Student: The target is a 2Fe-2S ferredoxin, a small iron-sulfur protein that carries electrons. Its sequence is: MPKVIFLPNEDFCPEGMVVDAATGDNLLEVAHNAGVEIHHACDGSCACTTCHVIVREGFDSLNETSDQEEDMLDKAWGLEMDSRLSCQCVVGNEDLVVEIPKYNLNHANEAAH

The starting binder is a nanobody (VHH): EVQLVESGGGVVQPGRSLRLSCAASGFLLRYYVMSWVRQAPGKGLEWIGDITPLAKTNYNPSLKSLVTISRDDSTNTLYLQMNSLRAEDTAIYYCAKHYFPGSPEYDLWGKGTLVTVSS

This is the structural model for those sequences.
């Protein structure tokens, strides 16, 4: 079973998290089921950048990015060449190392309740 | 406190094997790229290899057949196994933590452990 390692992030997983996933799983859902609450302002519709992550290992094992995802990523703060929108990522056959950007400026905190 | 402490160095005869340890405290090794680096007398730093969070290893091509890097997550300890030691392997051996996961830069070094290969 592919493993997903969420790197330490003071807001979402301060000590990091290791999760077992399955091929075909949605990466955002994997995170949320493990308690790593990555923001998802557009509810996974690829209409925002709040679920932006950086895939440090296993990037090439993910499904290909769509034109919609690439266009949306161009608007993300902290974009790197291995950036993805986690809501668009499908877990493949390889383990993943996933970093949540330190500065999540992509509408994630617009409505603090 | 955050630190790295190497151990296992000493005087060893040529042709023998040696395993070095690097005990980490204050952080978990599994979330960082960790490297072994050595410095022979009068020489610069030589990168030996590294290990990633997924336990994938990369080695200096000139040393690849002689060394193995491993990590024990339960004891938070990094290891360097060296085989068929030669006099040119005499050096101070350091473990080093990369600045952040995925960074090519180091932000924490151990004090080093001396290995002397001598008959």
């Amino acid at each position: 079973m592919p493993k997903v390692i969420f790197l330490p992030n003071e807001d979402f997983c301060p000590e990091g998290m290791v999760v077992d996933a399955a091929t075909g799983d949605n990466l955002l859902e994997v995170a949320h089921n493990a308690g790593v609450e990555i923001h998802h302002a557009c509810d996974g519709s690829c209409a925002c950048t709040t679920c932006h992550v950086i895939v440090r290992e296993g990037f090439d094992s993910l499904n290909e990015t769509s034109d919609q995802e690439e266009d949306m990523l161009d608007k993300a703060w902290g974009l790197e060449m291995d950036s993805r929108l986690s809501c668009q990522c499908v877990v493949g056959n390889e383990d993943l190392v996933v970093e949540i950007p330190k500065y999540n400026l992509n509408h994630a905190n617009e409505a603090a309740h | 406190e955050v630190q790295l402490v190497e151990s296992g160095g000493g005087v060893v005869q040529p042709g023998r094997s040696l395993r070095l340890s690097c005990a980490a405290s204050g952080f978990l090794l599994r979330y960082y790229v960790m490297s072994w680096v050595r410095q022979a007398p009068g020489k610069g730093l030589e990168w030996i290899g590294d290990i990633t969070p997924l336990a994938k290893t990369n080695y200096n091509p000139s040393l690849k057949s002689l060394v193995t890097i491993s990590r024990d997550d339960s004891t938070n300890t990094l290891y360097l196994q060296m085989n068929s030691l030669r006099a040119e392997d005499t050096a101070i051996y350091y473990c080093a933590k990369h600045y952040f996961p995925g960074s090519p830069e180091y932000d924490l070094w151990g004090k080093g452990t001396l290995v002397t290969v001598s008959s």

Which part of the target are we looking at?

Tutor: The site includes the target's strand residues Ile5, Phe6, Met17, Val18, Arg56, Glu57, Leu96, Val97 and Glu99, and its loop residues Leu7, Pro8, Glu15, Gly16 and Asp95. Numbering runs sequentially along each chain, not by an antibody scheme. Both the structures and the effect of each mutation are computed rather than measured. Every candidate is made from the running best and compared with it.

Student: What does Leu54Phe do in CDR2, the binder's second binding loop?

Tutor: Computed binding goes down. Phenylalanine is larger and flatter than leucine, but neither this candidate nor the start is placed reliably on the target, so contacts cannot explain the drop.

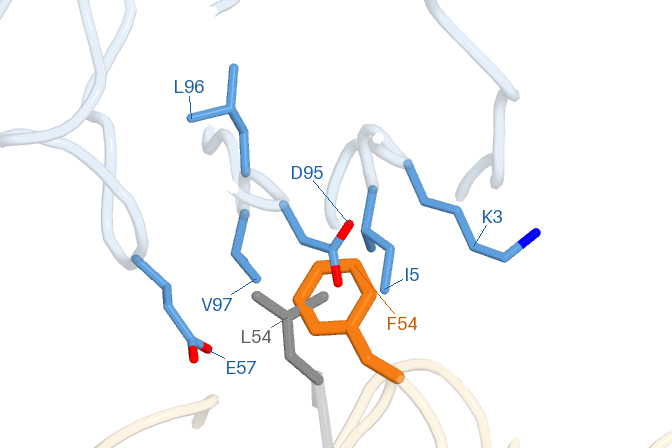
Binder mutation Leu54Phe, with the old side chain in gray, the new one in orange, and target residues Lys3, Ile5, Glu57, Asp95, Leu96 and Val97 in blue. Dashes in these pictures mark polar contacts in a single prediction; only those that persist from model to model count as bonds in the text.

Student: And Lys56Ser, in the same loop?

Tutor: It ranks lower than the start. A long, positively charged side chain becomes a short, neutral one, though with the binder's position uncertain, no lost partner can be named.

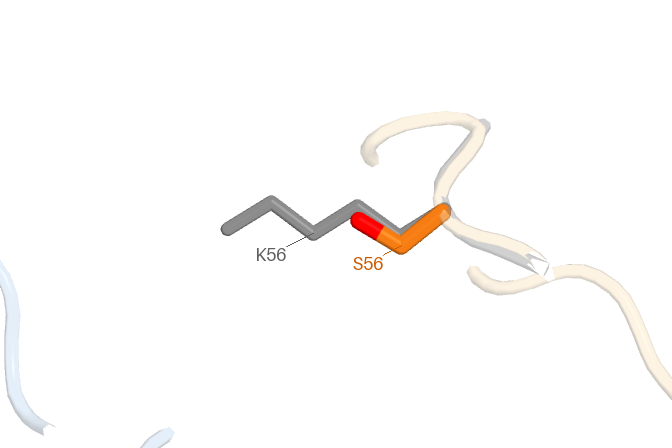
Lys56Ser, with the old binder laid onto the new pose and no target residue near enough to draw.

Student: How does Thr52His fare, also in CDR2?

Tutor: This candidate ranks lower too. A ring replaces a small hydroxyl-bearing side chain and may need more room, but there is no dependable model of the complex to confirm that.

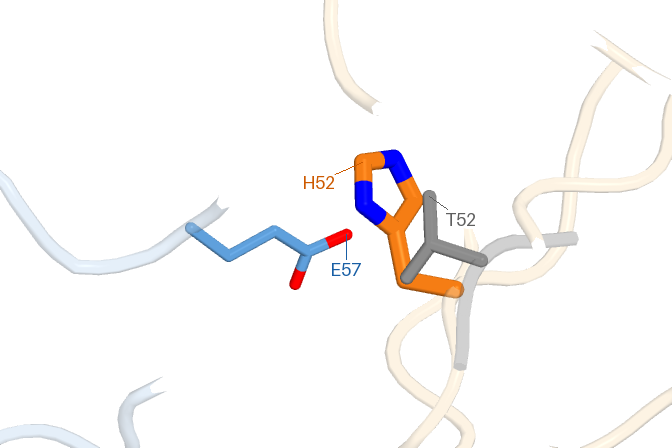
Thr52His, shown with the target's Glu57.

Student: What about Thr52Ser?

Tutor: Computed binding stays about level, so threonine remains. The placement is still unsettled, but serine keeps the hydroxyl and drops only a methyl group, which suggests the methyl matters little here.

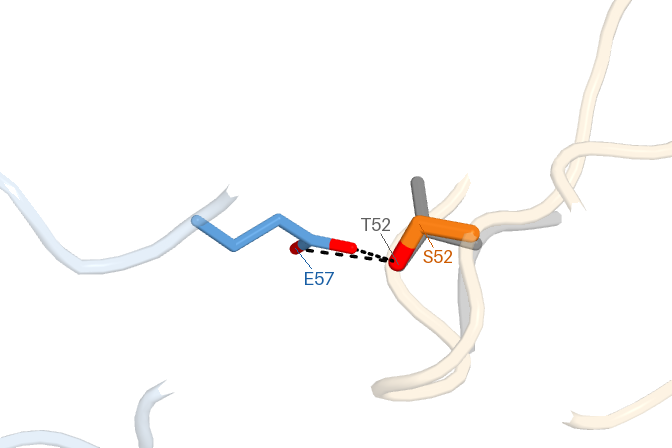
Thr52Ser, shown with the target's Glu57.

Student: What happens with Tyr32Ile, in CDR1?

Tutor: It ranks below the start. The binder trades an aromatic ring and its hydroxyl for a branched hydrocarbon. Neither version gives trustworthy contacts, so the cause stays open.

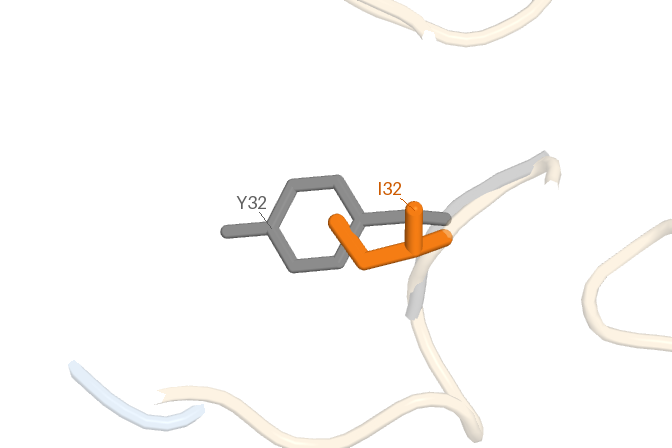
Tyr32Ile, with the old binder laid onto the new pose and no target residue close enough to show.

Student: And Pro53Leu, back in CDR2?

Tutor: Computed binding goes down. Proline restricts the backbone, so leucine might loosen the loop, but that is an inference from general chemistry, as the binder's position remains unclear.

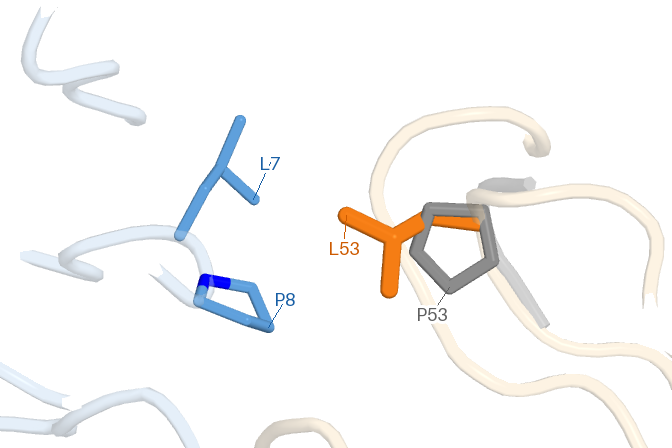
Pro53Leu, with the old binder laid onto the new pose and the target's Leu7 and Pro8 drawn.

Student: What does Thr52Arg give?

Tutor: A lower rank, which leaves the start as the running best. Again there are no reliable contacts. Still, histidine and arginine both lose ground while serine holds level, suggesting that this position prefers a small side chain, perhaps one with a hydroxyl.

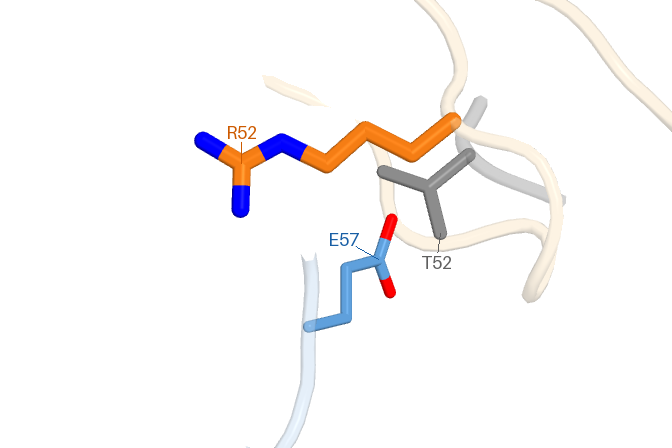
Thr52Arg, shown with the target's Glu57.

Student: How about Tyr31Phe, in CDR1?

Tutor: Computed binding goes up, and this becomes the running best. Where the tyrosine version has no clear placement, the binder's Phe31 now rests against the target's Ile5, Pro8, Gly16, Met17 and Val18. The mutation removes only a hydroxyl. That patch is largely nonpolar, and burying a hydroxyl without a hydrogen-bond partner is costly, so the plain ring probably suits it better.

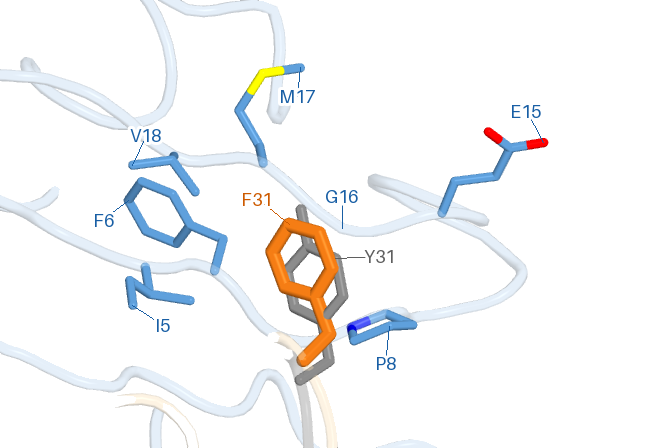
Tyr31Phe among the target's Ile5, Phe6, Pro8, Glu15, Gly16, Met17 and Val18.

Student: With Phe31 carried forward in the binder, what does Lys56Gln do?

Tutor: It ranks lower. The binder's Lys56 only grazes the target's Glu57, and with glutamine the whole placement becomes uncertain. Serine and glutamine both remove a positive charge, so attraction to that glutamate may help, although so slight a contact is thin evidence. Lysine stays.

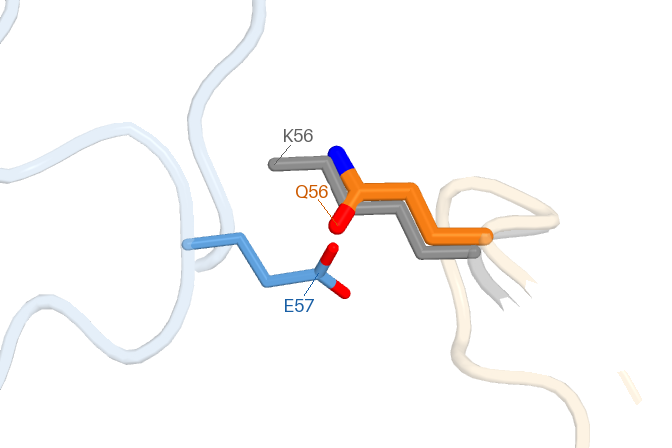
Lys56Gln, shown with the target's Glu57.

Student: What comes of Pro101Tyr, in CDR3?

Tutor: Computed binding goes up sharply, making this the running best. The binder's proline lies against the target's Leu7 and Arg56. Tyrosine keeps both, reaches the target's Glu57 and Val97, and forms a hydrogen bond to Glu57. Elsewhere, the binder's Pro53 gains contact with that same valine. The likely advantage is a ring that covers more surface while carrying a hydrogen-bond donor suited to the carboxylate.

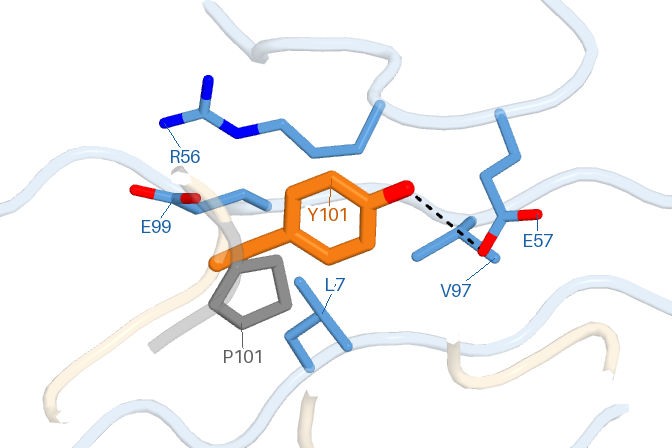
Pro101Tyr with the target's Leu7, Arg56, Glu57, Val97 and Glu99.

Student: Suppose that position then changes by Tyr101Glu?

Tutor: The candidate ranks far lower, so tyrosine is kept. Glutamate still touches the target's Arg56, but gives up Leu7, Val97 and the hydrogen bond to Glu57. It also brings its negative charge close to that of Glu57. Repulsion and lost packing plausibly outweigh any attraction to the arginine.

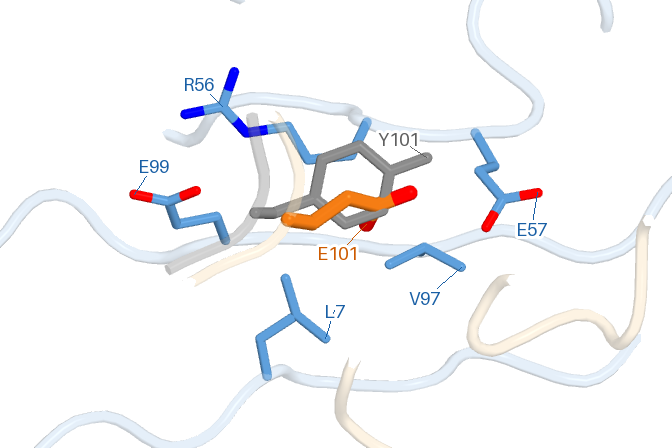
Tyr101Glu with the target's Leu7, Arg56, Glu57, Val97 and Glu99.

Student: And Phe31Asp, in CDR1?

Tutor: Computed binding goes down steeply. In the running best, the binder's Phe31 spreads across the target's Ile5, Pro8, Glu15, Gly16, Met17 and Val18. With aspartate, the binder can no longer be positioned with confidence. A short, charged side chain favors water and is probably a poor substitute for a ring on this mostly nonpolar surface.

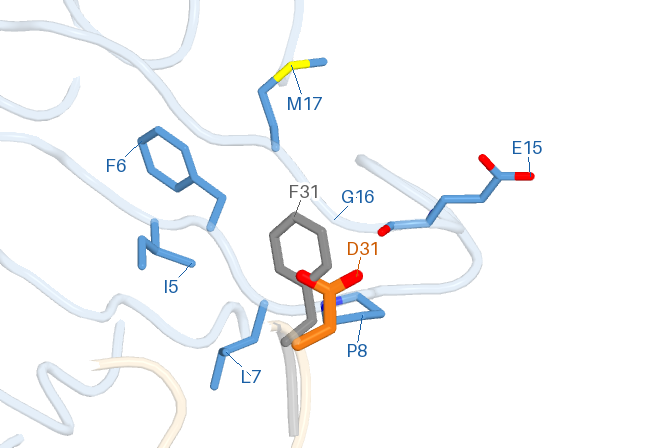
Phe31Asp, with the variant laid onto the earlier design's pose and the target's Ile5, Phe6, Leu7, Pro8, Glu15, Gly16 and Met17 drawn.

Student: What about its neighbor, with Arg30Ile?

Tutor: That ranks higher and takes over as the running best. The binder's arginine contacts the target's Val18, while isoleucine meets both Val18 and Ile5. A branched hydrocarbon seems a better match for those two nonpolar side chains than a flexible, charged one, and it adds to the patch already covered by the binder's Phe31.

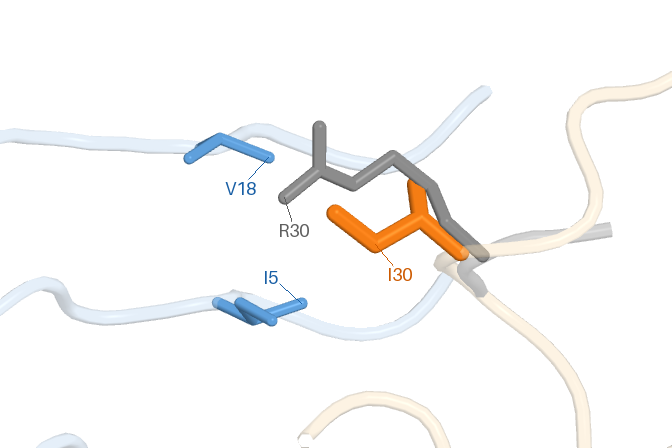
Arg30Ile beside the target's Ile5 and Val18.

Student: The binder now carries Ile30, Phe31 and Tyr101. How does Phe100Ala, in CDR3, compare?

Tutor: Its rank is essentially unchanged, and the mutation is not carried forward. Neither phenylalanine nor alanine makes a lasting contact with the target here, which probably explains why removing a whole ring matters so little. Being next to an interface residue in sequence does not put a side chain in the interface.

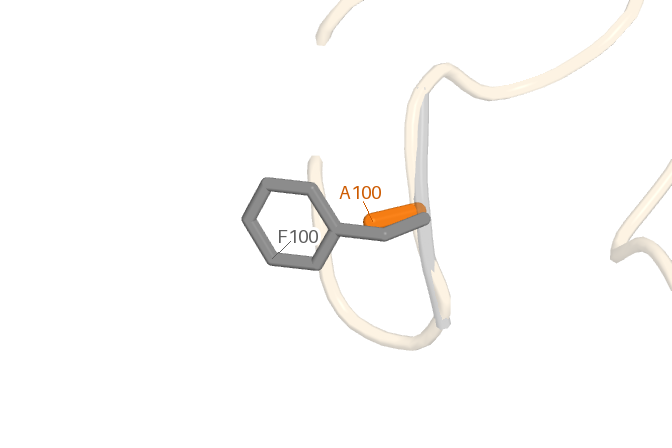
Phe100Ala, with no target residue near enough to draw.

Student: What is the result of Phe31Glu?

Tutor: It ranks far below the running best. Glutamate retains contact with the target's Pro8 and Gly16 but loses Ile5, Glu15, Met17 and Val18. The binder's Leu54 also comes away from the target's Ile5, so the change reaches another loop. Since the extra length over aspartate does not rescue an acidic residue, the position appears to favor a broad, nonpolar side chain.

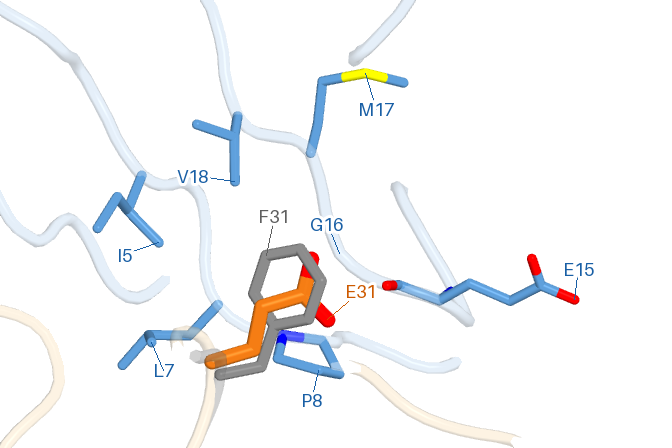
Phe31Glu among the target's Ile5, Leu7, Pro8, Glu15, Gly16, Met17 and Val18.

Student: And Tyr101Glu, now that the binder has Ile30?

Tutor: Once more, computed binding goes down a long way. This time glutamate touches both Arg56 and Glu57 on the target, but the hydrogen bond is gone, as are the contacts with Leu7 and Val97, and the two negative charges again sit close together. The binder's Tyr32 also loses the target's Pro8. The mismatch seems to hold with either residue at binder position 30.

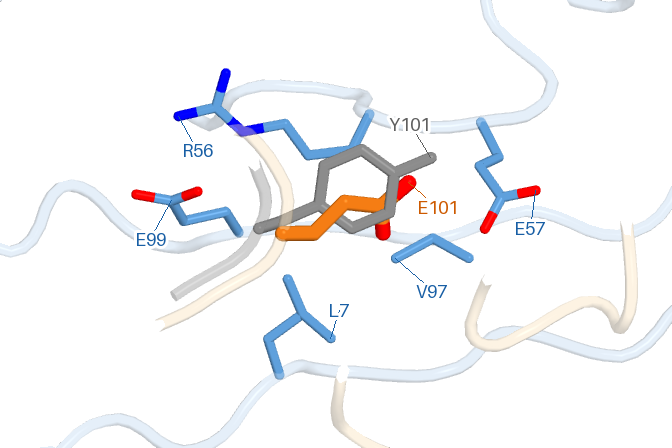
Tyr101Glu in the Ile30 binder, with the target's Leu7, Arg56, Glu57, Val97 and Glu99.

Student: What does Tyr101Ile do?

Tutor: It ranks much lower, and tyrosine stays. Like proline, isoleucine meets only the target's Leu7 and Arg56, missing Val97 and Glu57 along with the hydrogen bond. It has no charge, so repulsion cannot account for every loss at this position. Tyrosine's reach, ring and hydroxyl may all contribute, and these candidates do not separate them.

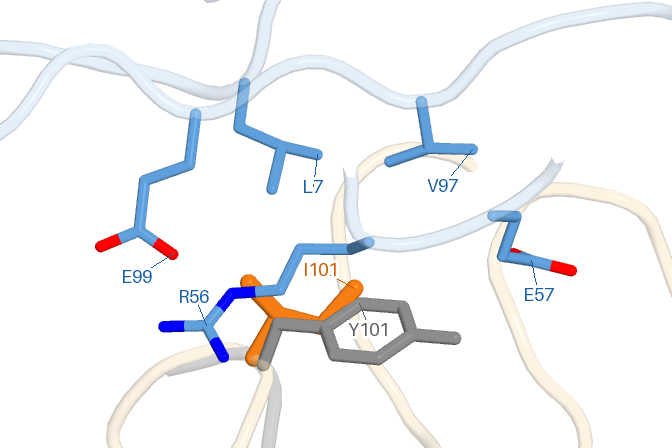
Tyr101Ile with the target's Leu7, Arg56, Glu57, Val97 and Glu99.

Student: Which design is best overall?

Tutor: The one combining Tyr31Phe, Pro101Tyr and Arg30Ile. It ranks far higher than the start, and its interface is predicted with confidence. Its sequence is: EVQLVESGGGVVQPGRSLRLSCAASGFLLIFYVMSWVRQAPGKGLEWIGDITPLAKTNYNPSLKSLVTISRDDSTNTLYLQMNSLRAEDTAIYYCAKHYFYGSPEYDLWGKGTLVTVSS

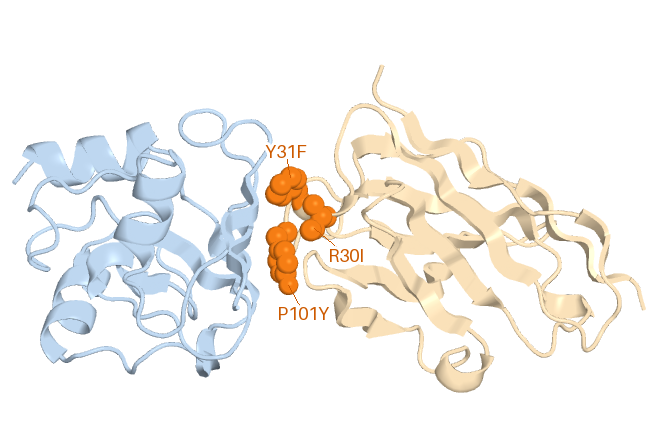
The whole final complex, with the target in pale blue, the binder in pale orange, and the binder's changed side chains Ile30, Phe31 and Tyr101 as orange spheres.

Student: So what does this target want from a binder?

Tutor: The predictions favor nonpolar cover for the target's patch around Ile5, Pro8 and Val18. CDR1 supplies it through a branched hydrocarbon at position 30 and a plain aromatic ring at 31, with the binder's Tyr32 resting on the target's Pro8.

They also favor hydrogen bonds to the target's Glu57, with packing around them. The binder's Tyr101 provides one while contacting the target's Leu7, Arg56 and Val97. The binder's small Thr52 bonds to the same glutamate, as does the backbone of its Leu54. That leucine also lies against the target's Ile5, Asp95, Leu96 and Val97, and the binder's Pro53 joins it on the valine.

Above all, the predictions argue against acidic residues at binder positions 31 and 101, and against proline or isoleucine at 101. With less structural support, they disfavor bulky replacements at 52, phenylalanine at 54, leucine at 53, isoleucine at 32 and losing the lysine at 56.